The starting design was a 76-residue helical minibinder, modelled against a ChsH2 C-terminal OB-fold domain-containing protein from Pseudomonadota, possibly one domain of the full protein. It lay with its second and third helices across the target's strands and neighbouring loops.

Target sequence: MKMSETKATLLKAPFELSYKYKRSSGPIMSQVFEGLAKKKILGSKSKANKVYAPAAEYDPHTREALTELIEVGPGGIIESWSWVHQPSNHHLIQTPFAFALIKLDGADTAMLHMISDCEKSDLAIGNRVKAVWSETPTESIADIQHFILDI

Starting design: GHESRDELEKDVKELEKMLKFLEKKYKGGFNIIIKALKRLLKFAKVYFEFHEDDDEDLDEIRHYLQWVKYMIYAFL

The two are predicted to dock like this:
Amino acid sequence: MKMSETKATLLKAPFELSYKYKRSSGPIMSQVFEGLAKKKILGSKSKANKVYAPAAEYDPHTREALTELIEVGPGGIIESWSWVHQPSNHHLIQTPFAFALIKLDGADTAMLHMISDCEKSDLAIGNRVKAVWSETPTESIADIQHFILDI
Amino acid sequence: GHESRDELEKDVKELEKMLKFLEKKYKGGFNIIIKALKRLLKFAKVYFEFHEDDDEDLDEIRHYLQWVKYMIYAFL
């Protein structure tokens, strides 16, 4: 199995903009990943003003192309979490941490990521978190190392 | 080496099976996290519906699926 990260995908706009726009604006997800390397989180916005974070090229229910990008976070609030008391060898975080649904500022959906450097008792719905960024960005989801409490 | 479209679609199917297993294993306890993982996987599936031609560069969806794999395996 190949363990390498996926690379940016050329934009394929709904049926009329596919190839001729890839060099001018790049694919939607390419712009999202480029933003992560620059410490920006981008969500995608529907015509109904719903902001998805993480961004998607298509609405999974309506199939609407989601071509408008909007900056979200990088702070947000905790919606829910699962505590990992004893991390295993494959976890990137080797001290107790949380997997969490984080509603980033400006987003209408929650993004799954990790919260580290906290006690289980410090976690509550609505508590603030902020992103901690990798020092060696790769234009990937891993550019957000984890979140920490922002109290 | 980059994964072909067929390999990526097989990965999606395997991840779906893993999510069903996790949903049964963790019934009630991690339901919201498992639903979030299913949502991530659904974005990839919808992407494949719009990019069925063999000519499409699939690098971004490979990146996205690696993130989904990462979160699922880390959750185990």

Binder helix 2 ran from I32 and I33, against target L101 and L112, to V46 and F50, against target Y58 and R63. Helix 3 set W67, Y70 and M71 on a largely hydrophobic target surface including L92, F99, M111 and I141. All structures and outcomes described here were computed, not measured. Replacements refer to binder residues, and each variant was built on and compared with the running best, initially the starting design.

E49Y/F75Y was predicted to bind far worse. E49 had formed a salt bridge with target R63, and F75 had rested on target F99. The variant could not be placed reliably, so either the lost charge or the added hydroxyl could have been responsible.

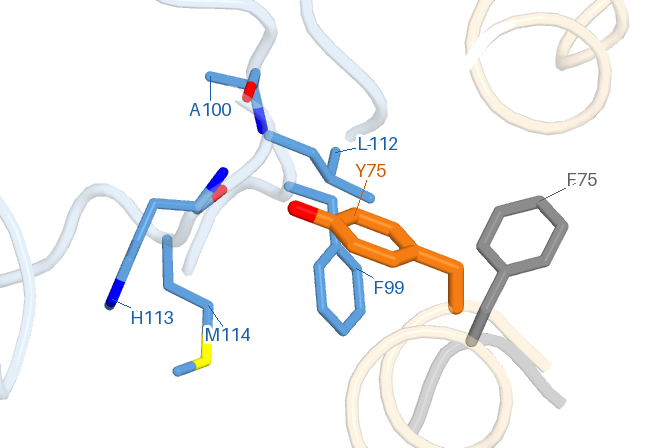
F75Y is overlaid on the earlier pose near target F99 and L112, with the old side chain gray, the new one orange and target residues blue. Only one of the repeated predictions is pictured each time, with dashes for its possible hydrogen bonds; the text follows the consensus of the predictions, so the two can differ.

V46L/L76K brought a predicted gain and became the running best. The pose shifted, and L46 touched target Y58 without the valine's contacts to target P60 and R63. K76 formed a backbone hydrogen bond to target H90, where leucine had found no stable partner. Lysine may suit this exposed terminus, although the pair's effects were not separable.

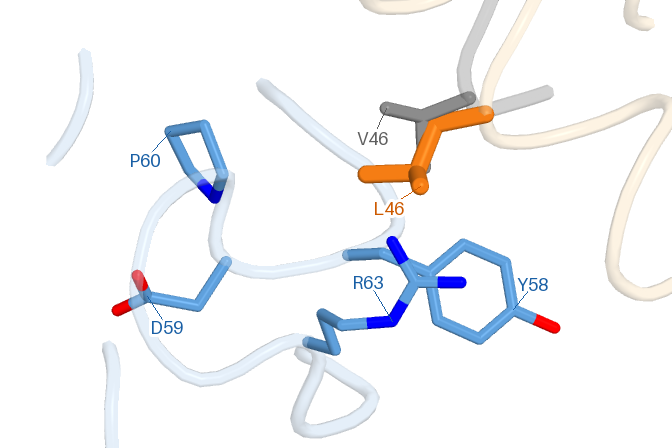
V46L is shown beside target Y58, P60 and R63.

With E49R/F50S, predicted binding was far weaker, and no dependable pose emerged. Arginine replaced the acidic partner of target R63 with a like charge, while serine removed the ring covering target Y58 and R63. Both plausibly undermined the same patch.

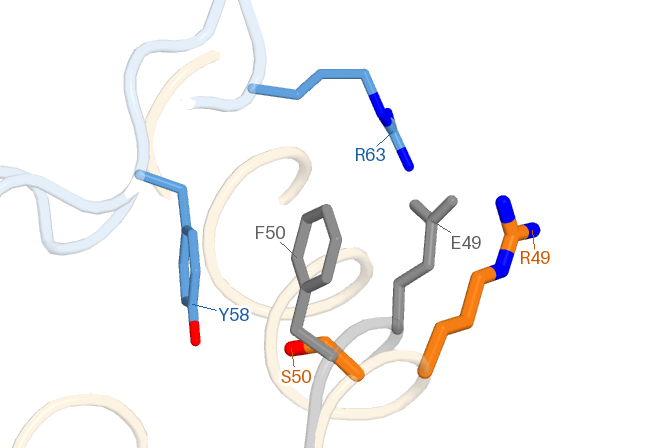
E49R and F50S are overlaid on the earlier pose near target Y58 and R63.

A36Q/F75L was greatly inferior by the score, with its placement uncertain. A36 had sat against target L112, where a longer polar side chain might not fit. F75 had touched target F99 and made a backbone hydrogen bond to target H91, and leucine may have been a poor substitute for its ring.

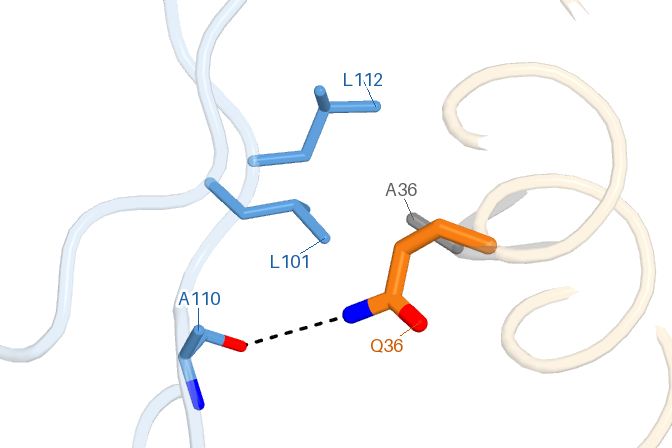
A36Q is shown with target L101, A110 and L112.

Predicted affinity decreased sharply with I32E/H63W, which gave no trustworthy pose. I32 had contacted target S80 and L101, a partly nonpolar site unlikely to welcome a charge. H63 had fitted against target M29, S30 and F33, hydrogen-bonding to the serine, an arrangement that bulkier tryptophan may have disrupted.

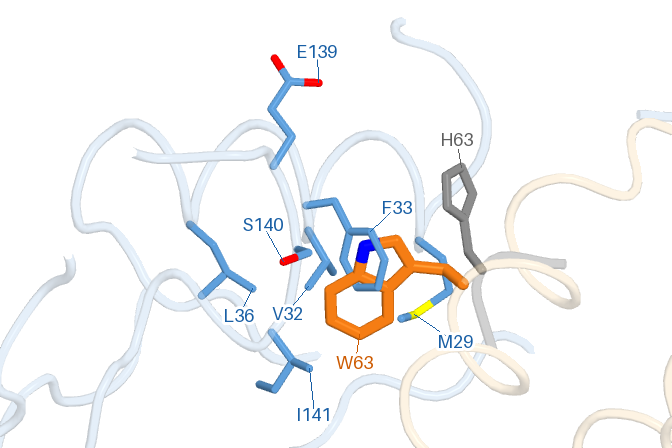
H63W is overlaid on the earlier pose near target M29, F33 and I141.

K42D/L46Y produced a large predicted loss and no well-defined complex. K42 had only grazed target P60, whereas L46 had leaned on target Y58. Tyrosine may have crowded this loop, or aspartate may have been repelled by nearby target D59.

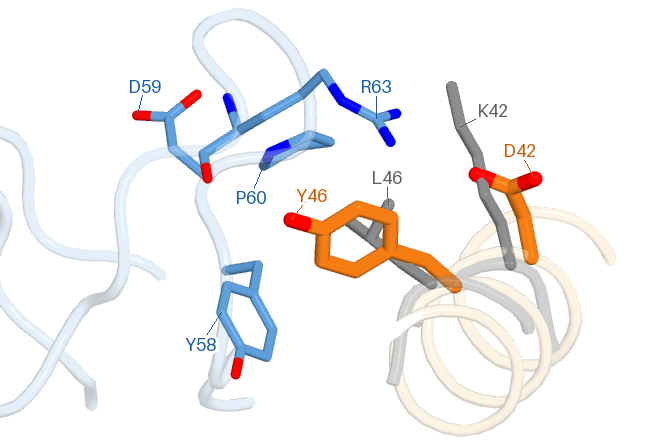
L46Y and K42D are overlaid on the earlier pose beside target Y58, D59, P60 and R63.

I33L/E60Y was predicted to bind much worse, and its position on the target was unresolved. I33 had nestled against target F99 and L112. E60, although near the like charge of target E57, had hydrogen-bonded to the backbone of target I28 and M29. A large ring there, or altered branching at position 33, may have spoiled the fit.

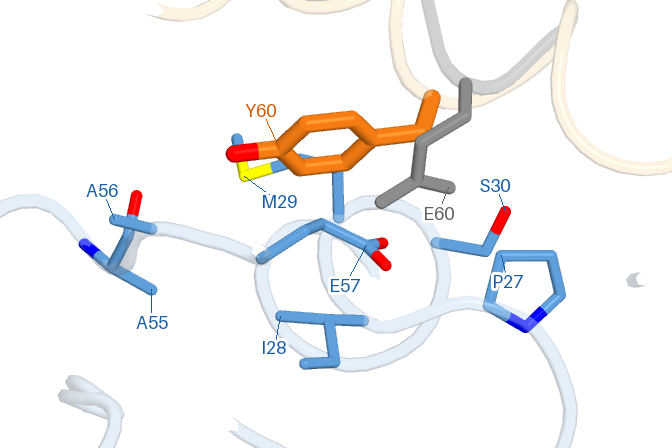
E60Y is overlaid on the earlier pose near target I28, M29, S30 and E57.

H63Q/Q66F weakened predicted binding. Q63 touched target F33 and S140 but lacked the histidine's contact with target M29 and hydrogen bond to target S30. F66 found no lasting partner at a position that had only brushed the target. The pose shifted, forming some contacts but separating binder F30 from target S82 and binder I33 from target F99, which suggested that H63 helped to seat the binder.

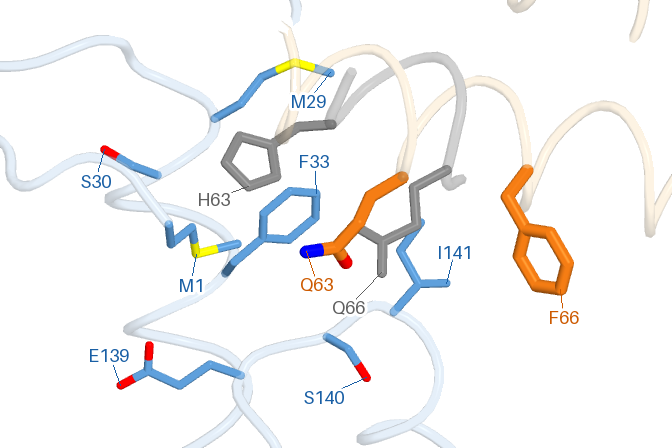
H63Q and Q66F are shown with target M29, S30, F33 and S140.

E56V/K76H was inferior by the score. Position 56 had no consistent target contact with either side chain. H76 lost the backbone hydrogen bond to target H90 and only skimmed target H91, while the pose moved and binder I32 left target S80. A looser terminus was a possible cause.

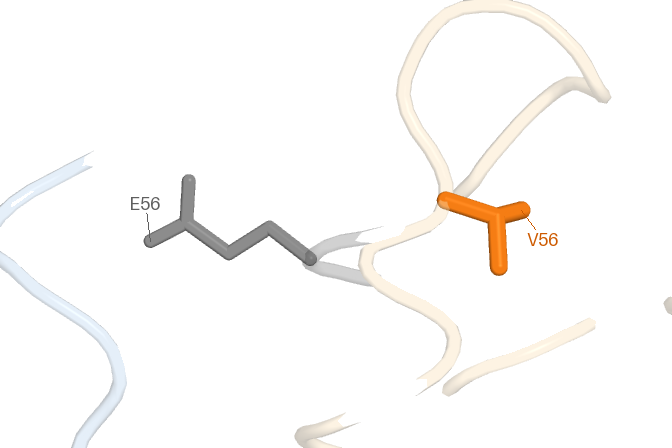
E56V is shown with the old binder overlaid on the new pose and no target residue close enough to draw.

For E52S/Y70N, predicted affinity decreased steeply, and no reliable pose remained. E52 had made no regular contact, but Y70 had spanned target L92, I141 and A142. Losing that broad aromatic surface was the likelier explanation.

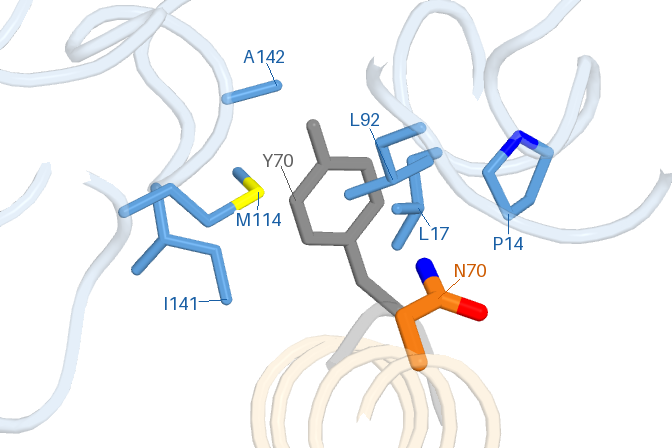
Y70N is shown among target L92, M114, I141 and A142.

D57F/Y64M gave a predicted loss. F57 scarcely reached target Y58, adding little over the unengaged aspartate. M64 still touched target M29 but lacked the tyrosine's packing on target E57 and hydrogen bond to its backbone, which probably contributed.

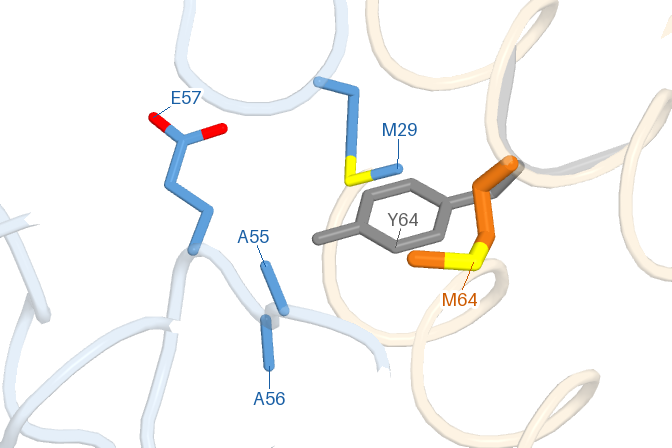
Y64M is shown beside target M29, A56 and E57.

F43L/M71F was predicted to bind far better and became the running best. L43 kept the contact with target P60 but not that with target A56. F71 extended beyond the methionine's partner, target L112, to target H113 and I141. The rigid ring may have filled this hydrophobic site more completely, but neither replacement was tested alone.

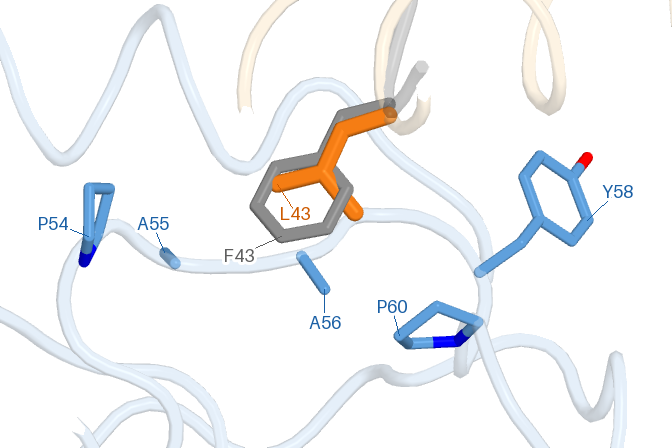
F43L is shown near target P54, A56 and P60.

Predicted binding was much weaker with K42V/Y70L, which could not be positioned with confidence. K42 had been essentially free of the target, while Y70 had covered target L92, M114, I141 and A142. Together with the asparagine variant, this suggested that position 70 needed the ring's size and shape, beyond hydrophobicity alone.

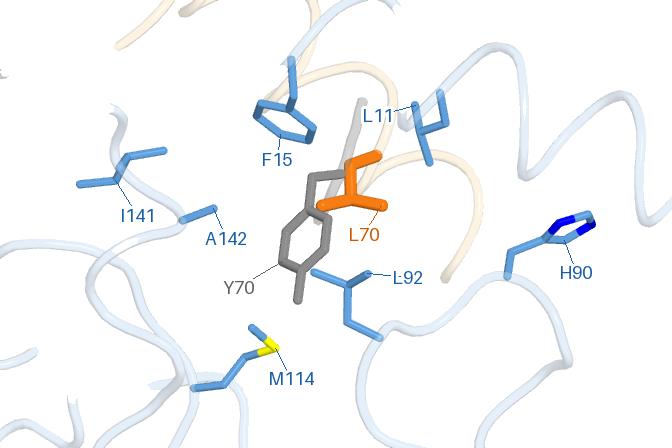
Y70L is shown among target L92, M114, I141 and A142.

Y47D/H51Q left predicted affinity about unchanged and was not kept. D47 still contacted target E57 and Y58, but put a like charge beside the glutamate. Q51 lost the histidine's hydrogen bond to target Y58 and made only glancing contact. Binder F30 newly reached target F99, but the contacts did not clearly explain this tolerance.

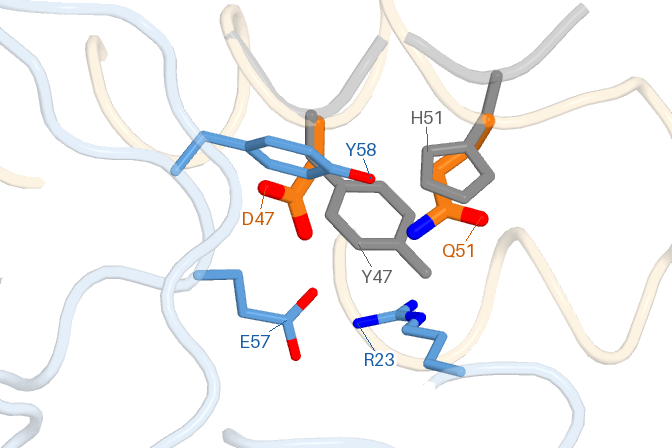
Y47D and H51Q are shown with target R23, E57 and Y58.

Predicted affinity increased with E60S/A74Q, which became the running best. S60 gave up the glutamate's hydrogen bonds around target I28 to S30, but replaced a like-charge approach to target E57 with a hydrogen bond. Whereas alanine had touched only target L92, Q74 also lay against target H91 and F99 and formed backbone hydrogen bonds with target H91 and L92. Relieved repulsion and fuller packing may both have helped.

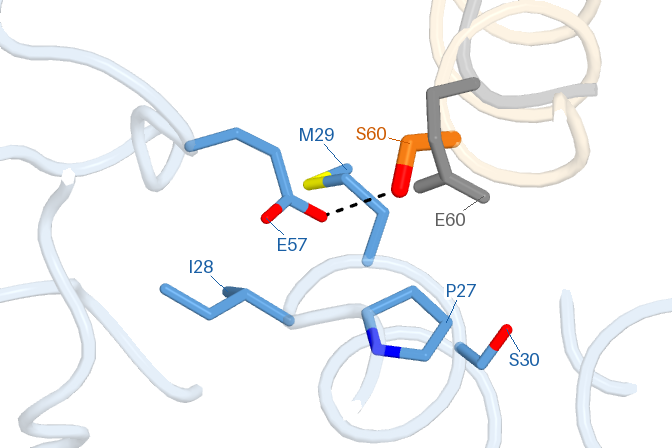
E60S is shown beside target M29, S30 and E57.

I33H/L46E was predicted to bind worse. H33 retained the contacts with target F99 and L112, though with a more polar group. E46 largely withdrew from target Y58 and formed no salt bridge with target R63, both of which leucine had by then been touching. Both sites appeared to prefer nonpolar side chains.

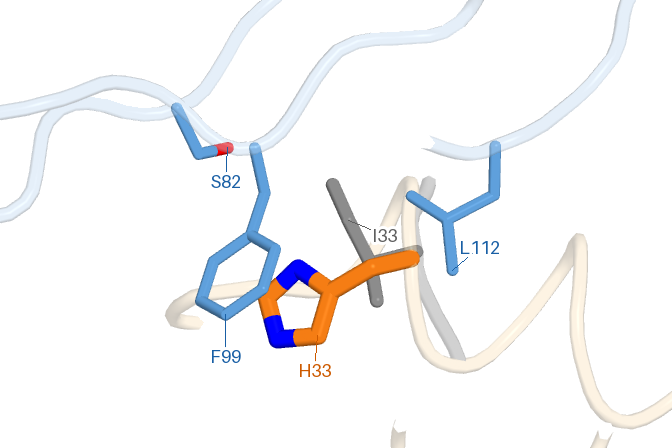
I33H is shown with target S82, F99 and L112.

K42Y/Q74L was roughly equal by the score and was not carried forward. Y42 settled onto target P60, which lysine had hardly reached. L74 contacted target F99 and M114 but lost the hydrogen bonds to the target's H91–L92 loop, and binder Y70 left target L92 and M114. Gains and losses may have cancelled, or the glutamine's hydrogen bonds may have mattered little.

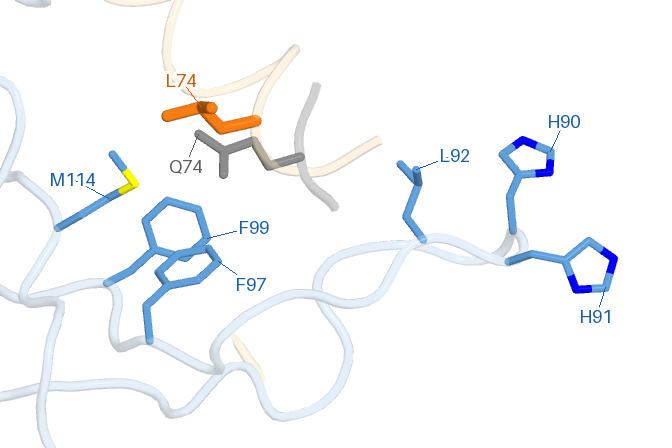
Q74L is shown among target H91, L92, F99 and M114.

L43K/Y70R caused a severe predicted loss, leaving no credible pose. L43 had rested on target A56 and P60, and Y70 on target L92, M114, I141 and A142. Both replacements brought positive charge to nonpolar patches, where shedding water was probably costly.

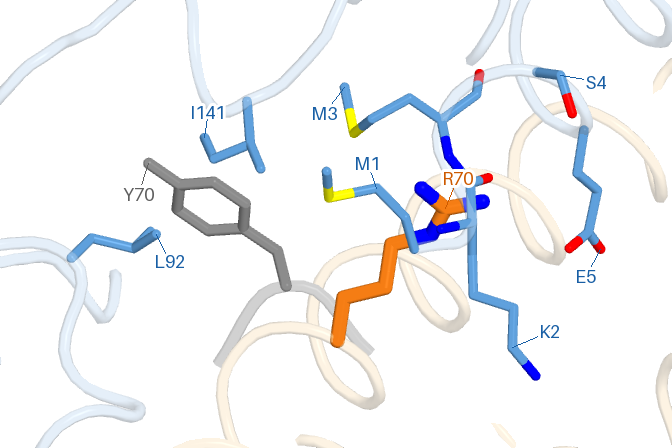
Y70R is overlaid on the earlier pose near target L92 and I141.

The best design overall carried F43L/V46L/E60S/M71F/A74Q/L76K. It was predicted to bind far better than the starting design, and its interface was modelled with confidence.

Final design: GHESRDELEKDVKELEKMLKFLEKKYKGGFNIIIKALKRLLKLAKLYFEFHEDDDEDLDSIRHYLQWVKYFIYQFK

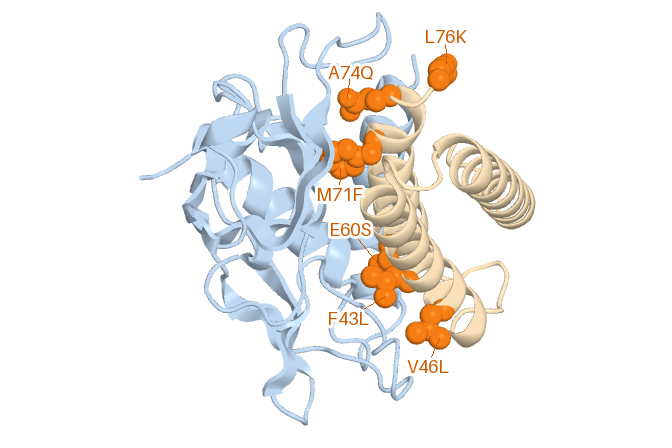
The final complex is shown with the target pale blue, the binder pale orange and side chains that differ from the start as orange spheres.

Because replacements came in pairs, preferences at single positions remained inferences. The predictions favored an aromatic core of binder W67, Y70 and F71 on the target surface formed by L92, F99, M111 to M114 and I141, with binder F75 alongside. Every variant that replaced Y70 or F75 was far inferior by the score. On helix 2, they favored nonpolar I32, I33 and small A36 against target L101, F99 and L112, leucines at 43 and 46 on the target's A56–R63 loop, and E49 with F50 at target R63.

Around this core, the predictions favored binder H63 near target S30, a small, neutral hydrogen-bonding residue at 60 and Y64 near target E57, and K76 near target H90. Position 74 accepted glutamine or, alongside Y42, leucine, and positions 47 and 51 were tolerant. They disfavored charged or polar groups on the hydrophobic patches, large rings at binder positions 46, 60 and 63, and loss of the acid facing target R63.